The target is a STAS/SEC14 domain-containing protein from Opitutae.

Target sequence: MPDDVSLDEVNGLNRVKSIGIVPVDEWRKSFEKILALKEEHRINCLLIDSKEQMETSDYGEILEFAKTIPKDLKLAFLVEDISGGKAQTTEPKIRFLEAVGSKEELDVRSFIDEDEALRWLKN

Starting minibinder sequence: SDLEEKLKIAEAALNENPPFVKVLFPELSGDDDDDVDDDYKEVAKEFKEFLVDNLGFDDDELKLVKKIAKKIIKANQ

A model of the two together, with the target as the first chain:
């Protein structure tokens, strides 16, 4: 359940932490709220911490989600290293989202290291 | 280990989306000539490109995915 969008004023970006099982309908509604805050505050950078998310969306739902991402959003996902085993479906699906986004010329990337994600977002 | 992890990703996706087998490996379906929804066709094509372009499956590794697809078909009969 994506709980809160918080403003990281030091880094100039919005943050979301996604925890547990998040059905696609809830995620879509939360993303619409995130996009509204992005426009209201004129902050185009978003960091989503997905390390504790248990992804249940299928690949088709991921593809449709990608089509909703605005081209002026710079979106970084934090994913857990799959060597731990318990996030095996989340990381591949976020990598799929990244791959589809690249074809659509979206600014979407995934990272294991938060400092690397922050550096990328600030470029 | 890289091959093992890539095959787990492919297998999970095929189990999650049984129509992918018909689109990715039409020769396994026999006479099923496209009752598959156009939306599933789009996703399956994007997923195949993901396997090849992003996960690095070569032709021999795709043959292993095909063997997995055959097992899934038999398990669902």

Every structure and effect described here comes from a computed prediction of the interface, not from measurement.

Trial 1 makes E46R and F50W in helix 3 of the starting design, the initial template, and the variant is expected to be a much weaker binder. In the template, Glu46 lies against the target's Leu63 and Phe96 and forms a salt bridge with its Lys103, while binder Phe50 rests on target Arg95 and Phe96. The variant cannot be placed reliably. Arginine may repel Lys103 and tryptophan may be too bulky, but their effects cannot be separated.

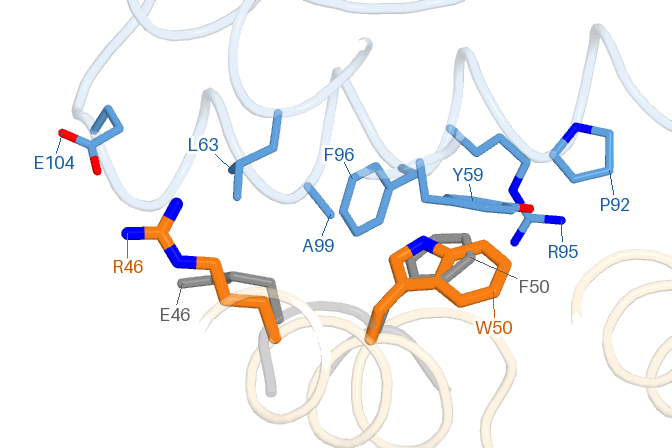
F50W and E46R on the template's pose near target Leu63, Arg95 and Phe96, with old side chains gray, new ones orange and target residues blue. These views use one predicted model apiece and draw its polar contacts as dashes; a bond that most other predictions lack is treated as absent in the text.

Trial 2 combines E16G, N17D and F20W, which are expected to hurt badly. Glycine removes the salt bridge from Glu16, in binder helix 1, to target Lys93, and the binder docks differently. Its Asn17 and Phe20 only graze target Tyr59 in the template, whereas Asp17 pairs with target Arg95 and Trp20 leans on Pro92 and Arg95. New contacts need not add up to a better interface.

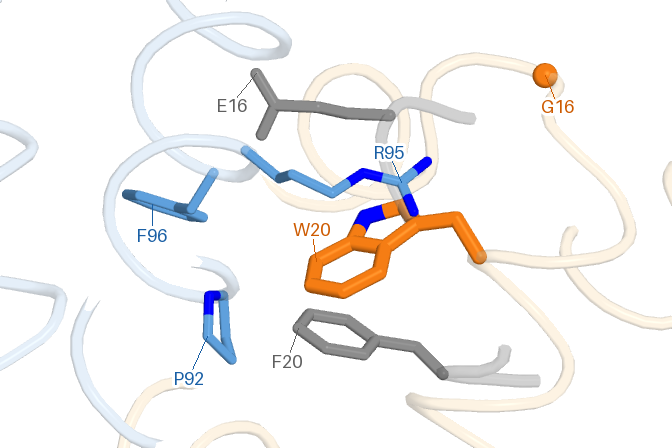
F20W and E16G near target Pro92, Arg95 and Phe96, with the template laid onto the variant's pose.

With E42Q, V43T and F50D, trial 3 is expected to give a far weaker binder. All three sit in helix 3: Glu42 pairs with target Lys67, Val43 covers target Tyr59, Gly60 and Leu63, and Phe50 meets target Phe96. No dependable pose emerges, plausibly because a salt bridge is lost while two nonpolar side chains turn polar against a largely hydrophobic surface.

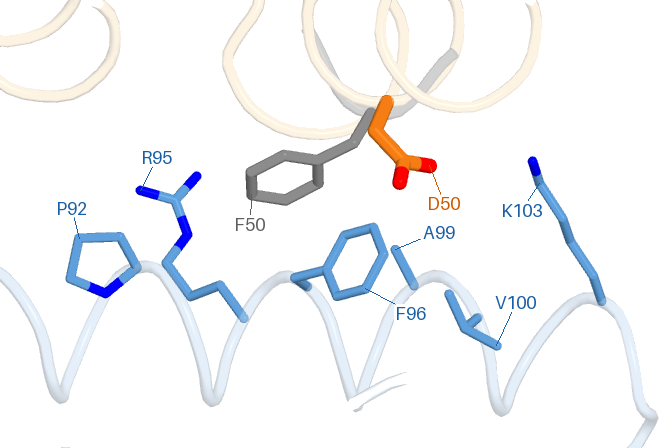
F50D on the template's pose, beside target Pro92, Arg95 and Phe96.

Trial 4 introduces E11A, D34S and K48Y, a set expected to hurt severely. None of the original residues, in helix 1, a loop and helix 3 respectively, keeps a steady hold on the target, yet the variant's placement becomes uncertain. The contacts do not explain this result.

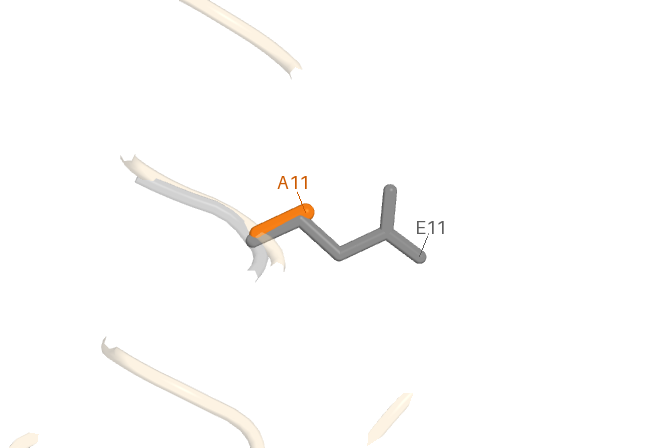
E11A on the template's pose, with no target residue close enough to draw.

In trial 5, N17H and F47M are expected to make a much weaker binder. In the binder's loop, His17 loses the light touch of Asn17 on target Asp58 and Tyr59. In helix 3, Met47 keeps the contact of Phe47 with target Tyr59 and adds Phe96, while binder Ile9 and Asn54 reach target Ile82 and Ala99 respectively. These gains leave the outcome unexplained, though flexible methionine may suit Tyr59 less well than a flat aromatic ring.

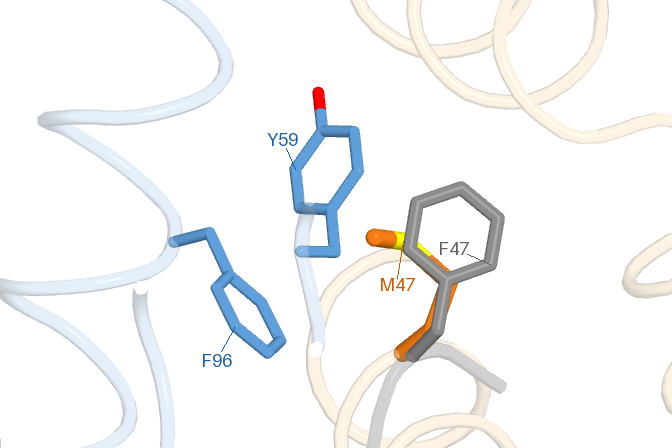
F47M beside target Tyr59 and Phe96.

Trial 6 pairs E16Y with N17R and is expected to hurt greatly. Tyrosine cannot reproduce the salt bridge from Glu16 to target Lys93, and arginine puts a long, positive side chain where Asn17 just brushes target Asp58 and Tyr59. The complex has no trustworthy arrangement, so the lost charge pair is only a possible cause.

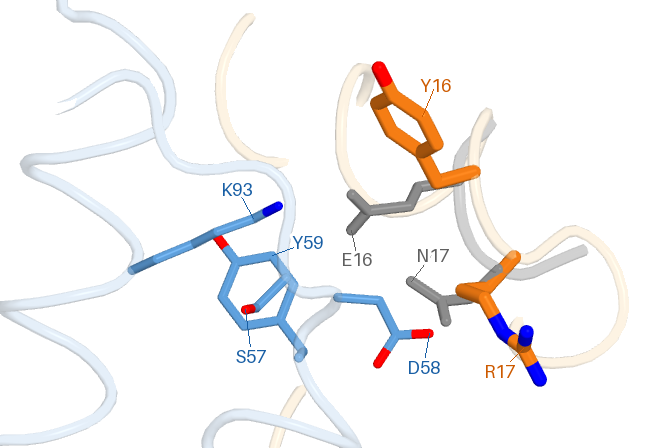
E16Y and N17R on the template's pose, near target Asp58, Tyr59 and Lys93.

The variant in trial 7 carries A13F, N17A and F50I and is expected to be a far weaker binder. Small Ala13 in helix 1 fits against target Tyr59, where phenylalanine could crowd the interface. Ala17 drops a polar group, and Ile50 replaces the ring lying on target Arg95 and Phe96. Any of these might account for the lack of a reliable pose.

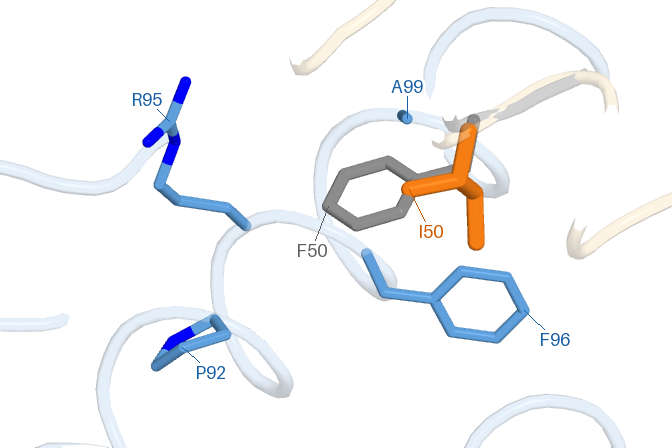
F50I on the template's pose, near target Pro92, Arg95 and Phe96.

Trial 8 tests A13P, E16D and N17I, together expected to hurt considerably. The binder shifts: Pro13 only skims target Phe96 instead of sitting on Tyr59, Asp16 grazes target Arg95 instead of pairing with Lys93, and Ile17 settles on Arg95. Proline lacks a backbone hydrogen-bond donor and may distort helix 1, while aspartate keeps glutamate's charge but has less reach.

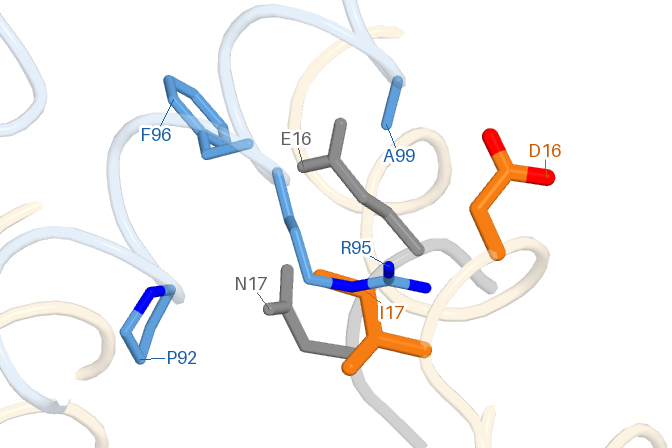
E16D and N17I near target Arg95 and Phe96, with the template laid onto the variant's pose.

Trial 9 brings V21A and E46L, and the result is expected to be a stronger binder. Position 21, in helix 2, has no stable target contact before or after. Leu46 gives up the salt bridge to target Lys103 but stays on Leu63 and Phe96, nonpolar partners that probably suit leucine better than a charged group. Binder Glu42 also no longer sits near the like-charged target Glu64. Neither substitution is tested alone, and both enter the template.

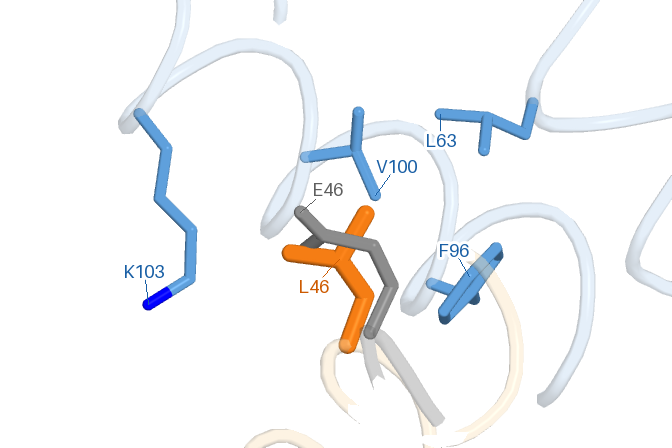
E46L among target Leu63, Phe96, Val100 and Lys103.

In trial 10, E16Y and F50W are expected to hurt heavily. They remove the acidic partner of target Lys93 and enlarge the ring that lies across target Pro92, Arg95 and Phe96, leaving no convincing pose. Each has already appeared in another unfavorable combination, which casts suspicion on both without isolating either.

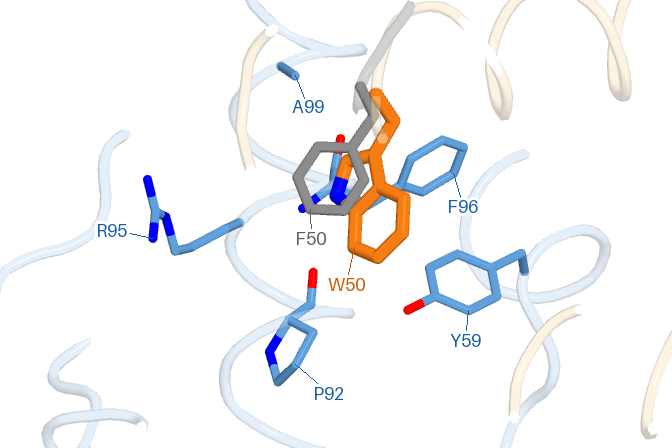
F50W on the template's pose, beside target Pro92, Arg95 and Phe96.

Trial 11 applies D2Y, P26A and K48Y, which are expected to help. These positions, in helices 1, 2 and 3, make no lasting target contact in either design. Binder Phe20 loses contact with target Tyr59 and binder Glu42 again nears target Glu64, neither of which explains the gain. Replacing proline with alanine might steady helix 2. K48Y also appears in trial 4, a reminder that a group's outcome says little about one member. All three join the template.

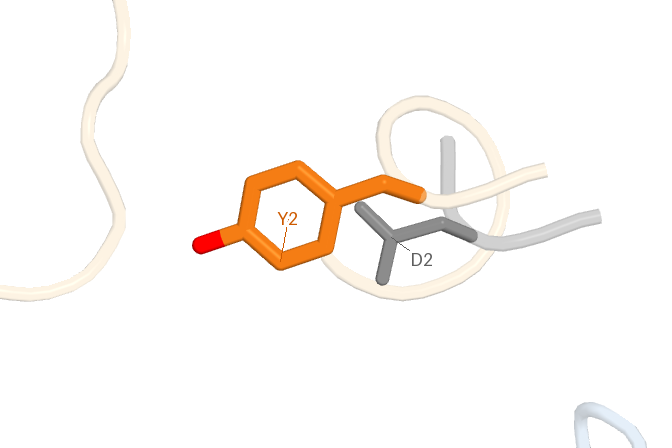
D2Y, with no target residue near enough to show.

Trial 12 makes V43L and E49D in helix 3 and is expected to leave binding about the same. Leu43 retains target Tyr59, Gly60 and Leu63 and extends to Phe96. Asp49 preserves the salt bridge to target Lys103 and also lies against that residue. Both substitutions conserve side-chain character, which may be why the pair is tolerated. Neither is carried forward.

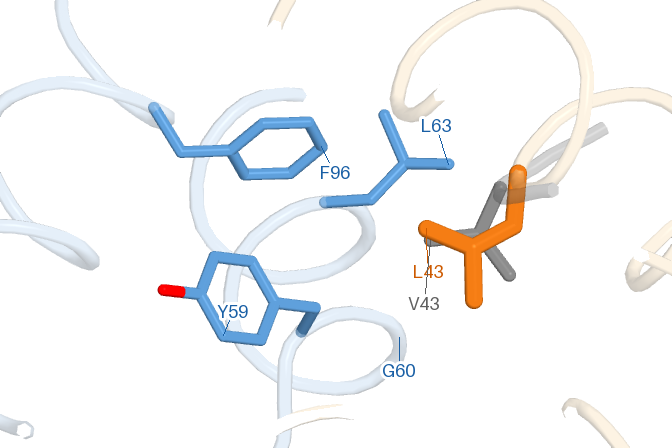
V43L against target Tyr59, Gly60, Leu63 and Phe96.

E5R and D31E, in trial 13, are expected to neither help nor hurt appreciably. Arg5 in helix 1 reaches target Ile82, where Glu5 has no regular partner, and loop position 31 stays out of the interface. The added contact seems to be worth little, and the template stands.

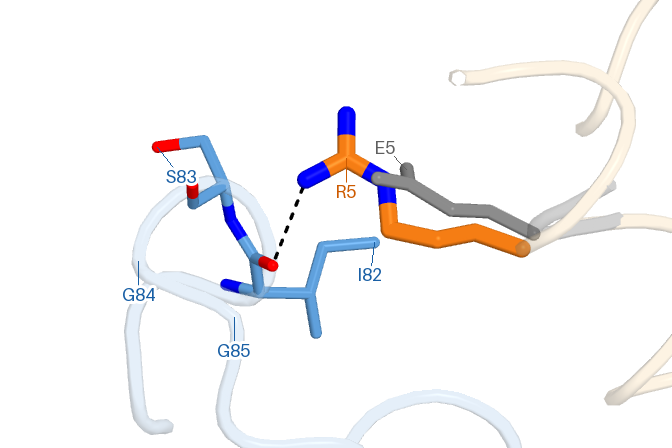
E5R near target Ile82, Ser83, Gly84 and Gly85.

Trial 14 introduces K8V and F47W, giving what is expected to be a much weaker binder. Lys8 in helix 1 has no consistent target contact, but Phe47 now rests on both Tyr59 and Phe96 of the target. The variant cannot be docked with confidence. Tryptophan may be too large for this spot, although valine, a poor helix former, could also contribute.

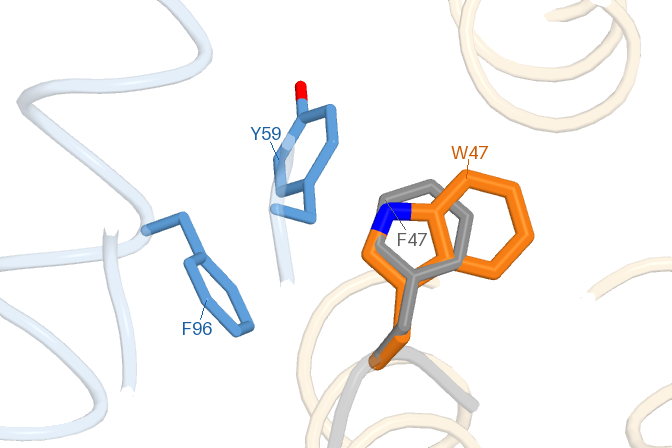
F47W beside target Tyr59 and Phe96.

For trial 15, with E5R, V43L and N54D, little change in binding is expected. Arg5 again reaches target Ile82, and Leu43 again adds target Phe96. Asp54 in helix 3 keeps the backbone hydrogen bond that Asn54 makes to target Arg95, while binder Asn17 loses a hydrogen bond to target Asp58. The main contacts survive, and the template is retained.

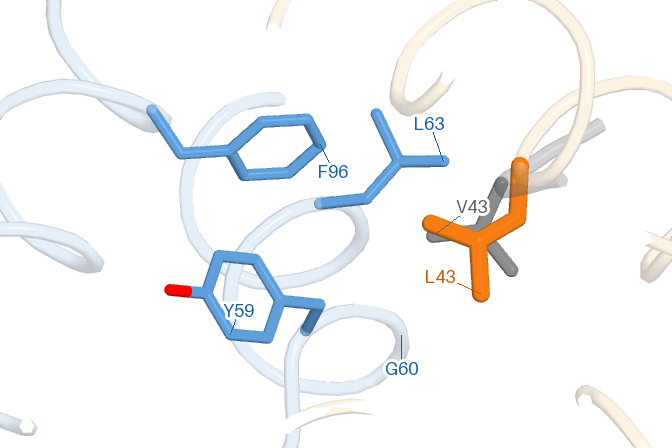
V43L with target Tyr59, Gly60, Leu63 and Phe96.

Trial 16 combines E16L, F47P and E49K and is expected to hurt sharply. Leu16 cannot pair with target Lys93, and Lys49 puts a positive charge where Glu49 attracts target Lys103. Proline removes the ring that meets target Tyr59 and Phe96 and may kink helix 3. With several plausible liabilities and no credible pose, none can be singled out.

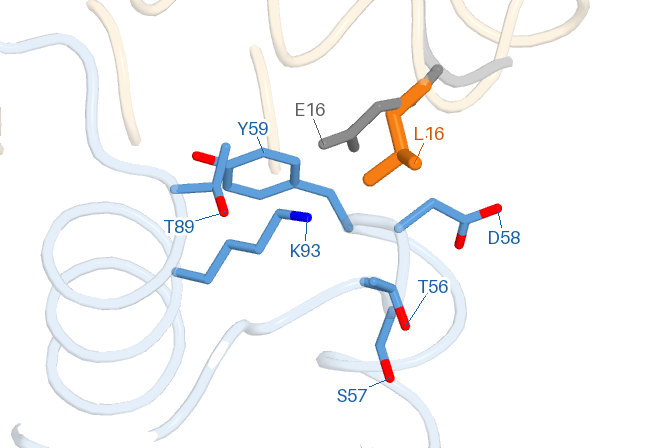
E16L on the template's pose, near target Asp58, Tyr59 and Lys93.

In trial 17, A13F, L46I and D53Y are expected to produce a far weaker binder. Phe13 still meets target Tyr59, and Ile46 keeps leucine's partners, target Leu63, Phe96 and Lys103. Tyr53 in helix 3 loses a faint contact with Lys103, and binder Asn17 loses its hydrogen bond to target Asp58. That bond also disappears in trial 15 without evident cost, so the contacts explain little. A poorer fit at position 13 or 46 is possible.

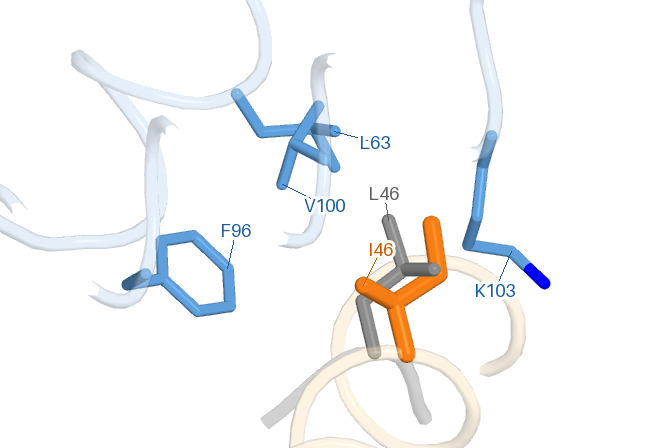
L46I among target Leu63, Phe96, Val100 and Lys103.

The best design is the template from trial 11, carrying D2Y, V21A, P26A, E46L and K48Y. It is expected to be a much stronger binder than the starting design, and its interface is predicted with confidence.

Final sequence: SYLEEKLKIAEAALNENPPFAKVLFAELSGDDDDDVDDDYKEVAKLFYEFLVDNLGFDDDELKLVKKIAKKIIKANQ

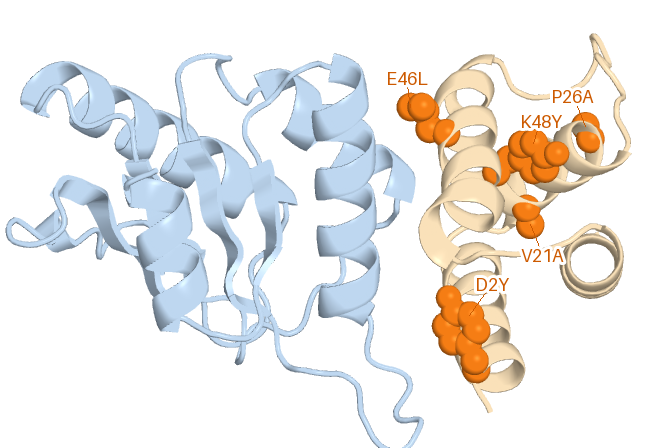
The final complex, with the target pale blue, the binder pale orange and side chains that differ from the start as orange spheres.

The predictions favor a binder that covers the target's Tyr59, Leu63 and Phe96 with well-fitted nonpolar side chains, mostly from helix 3: valine or leucine at position 43, leucine at 46, and phenylalanine at 47 and 50. Helix 1 adds Ile9 on target Pro92 and a small Ala13 on target Tyr59.

Around this patch they favor acidic binder residues facing target lysines: Glu16 with Lys93, Glu42 with Lys67, and glutamate or aspartate at 49 with Lys103. Binder Asn17 hydrogen-bonds to target Asp58, and position 54 makes a backbone hydrogen bond to target Arg95.

The predictions disfavor combinations that remove or reverse those charges, replace either phenylalanine, enlarge Ala13 or put proline into a contacting helix, and they show no clear reward for reaching target Ile82. Because every trial changes several residues, each preference at a single position remains an inference.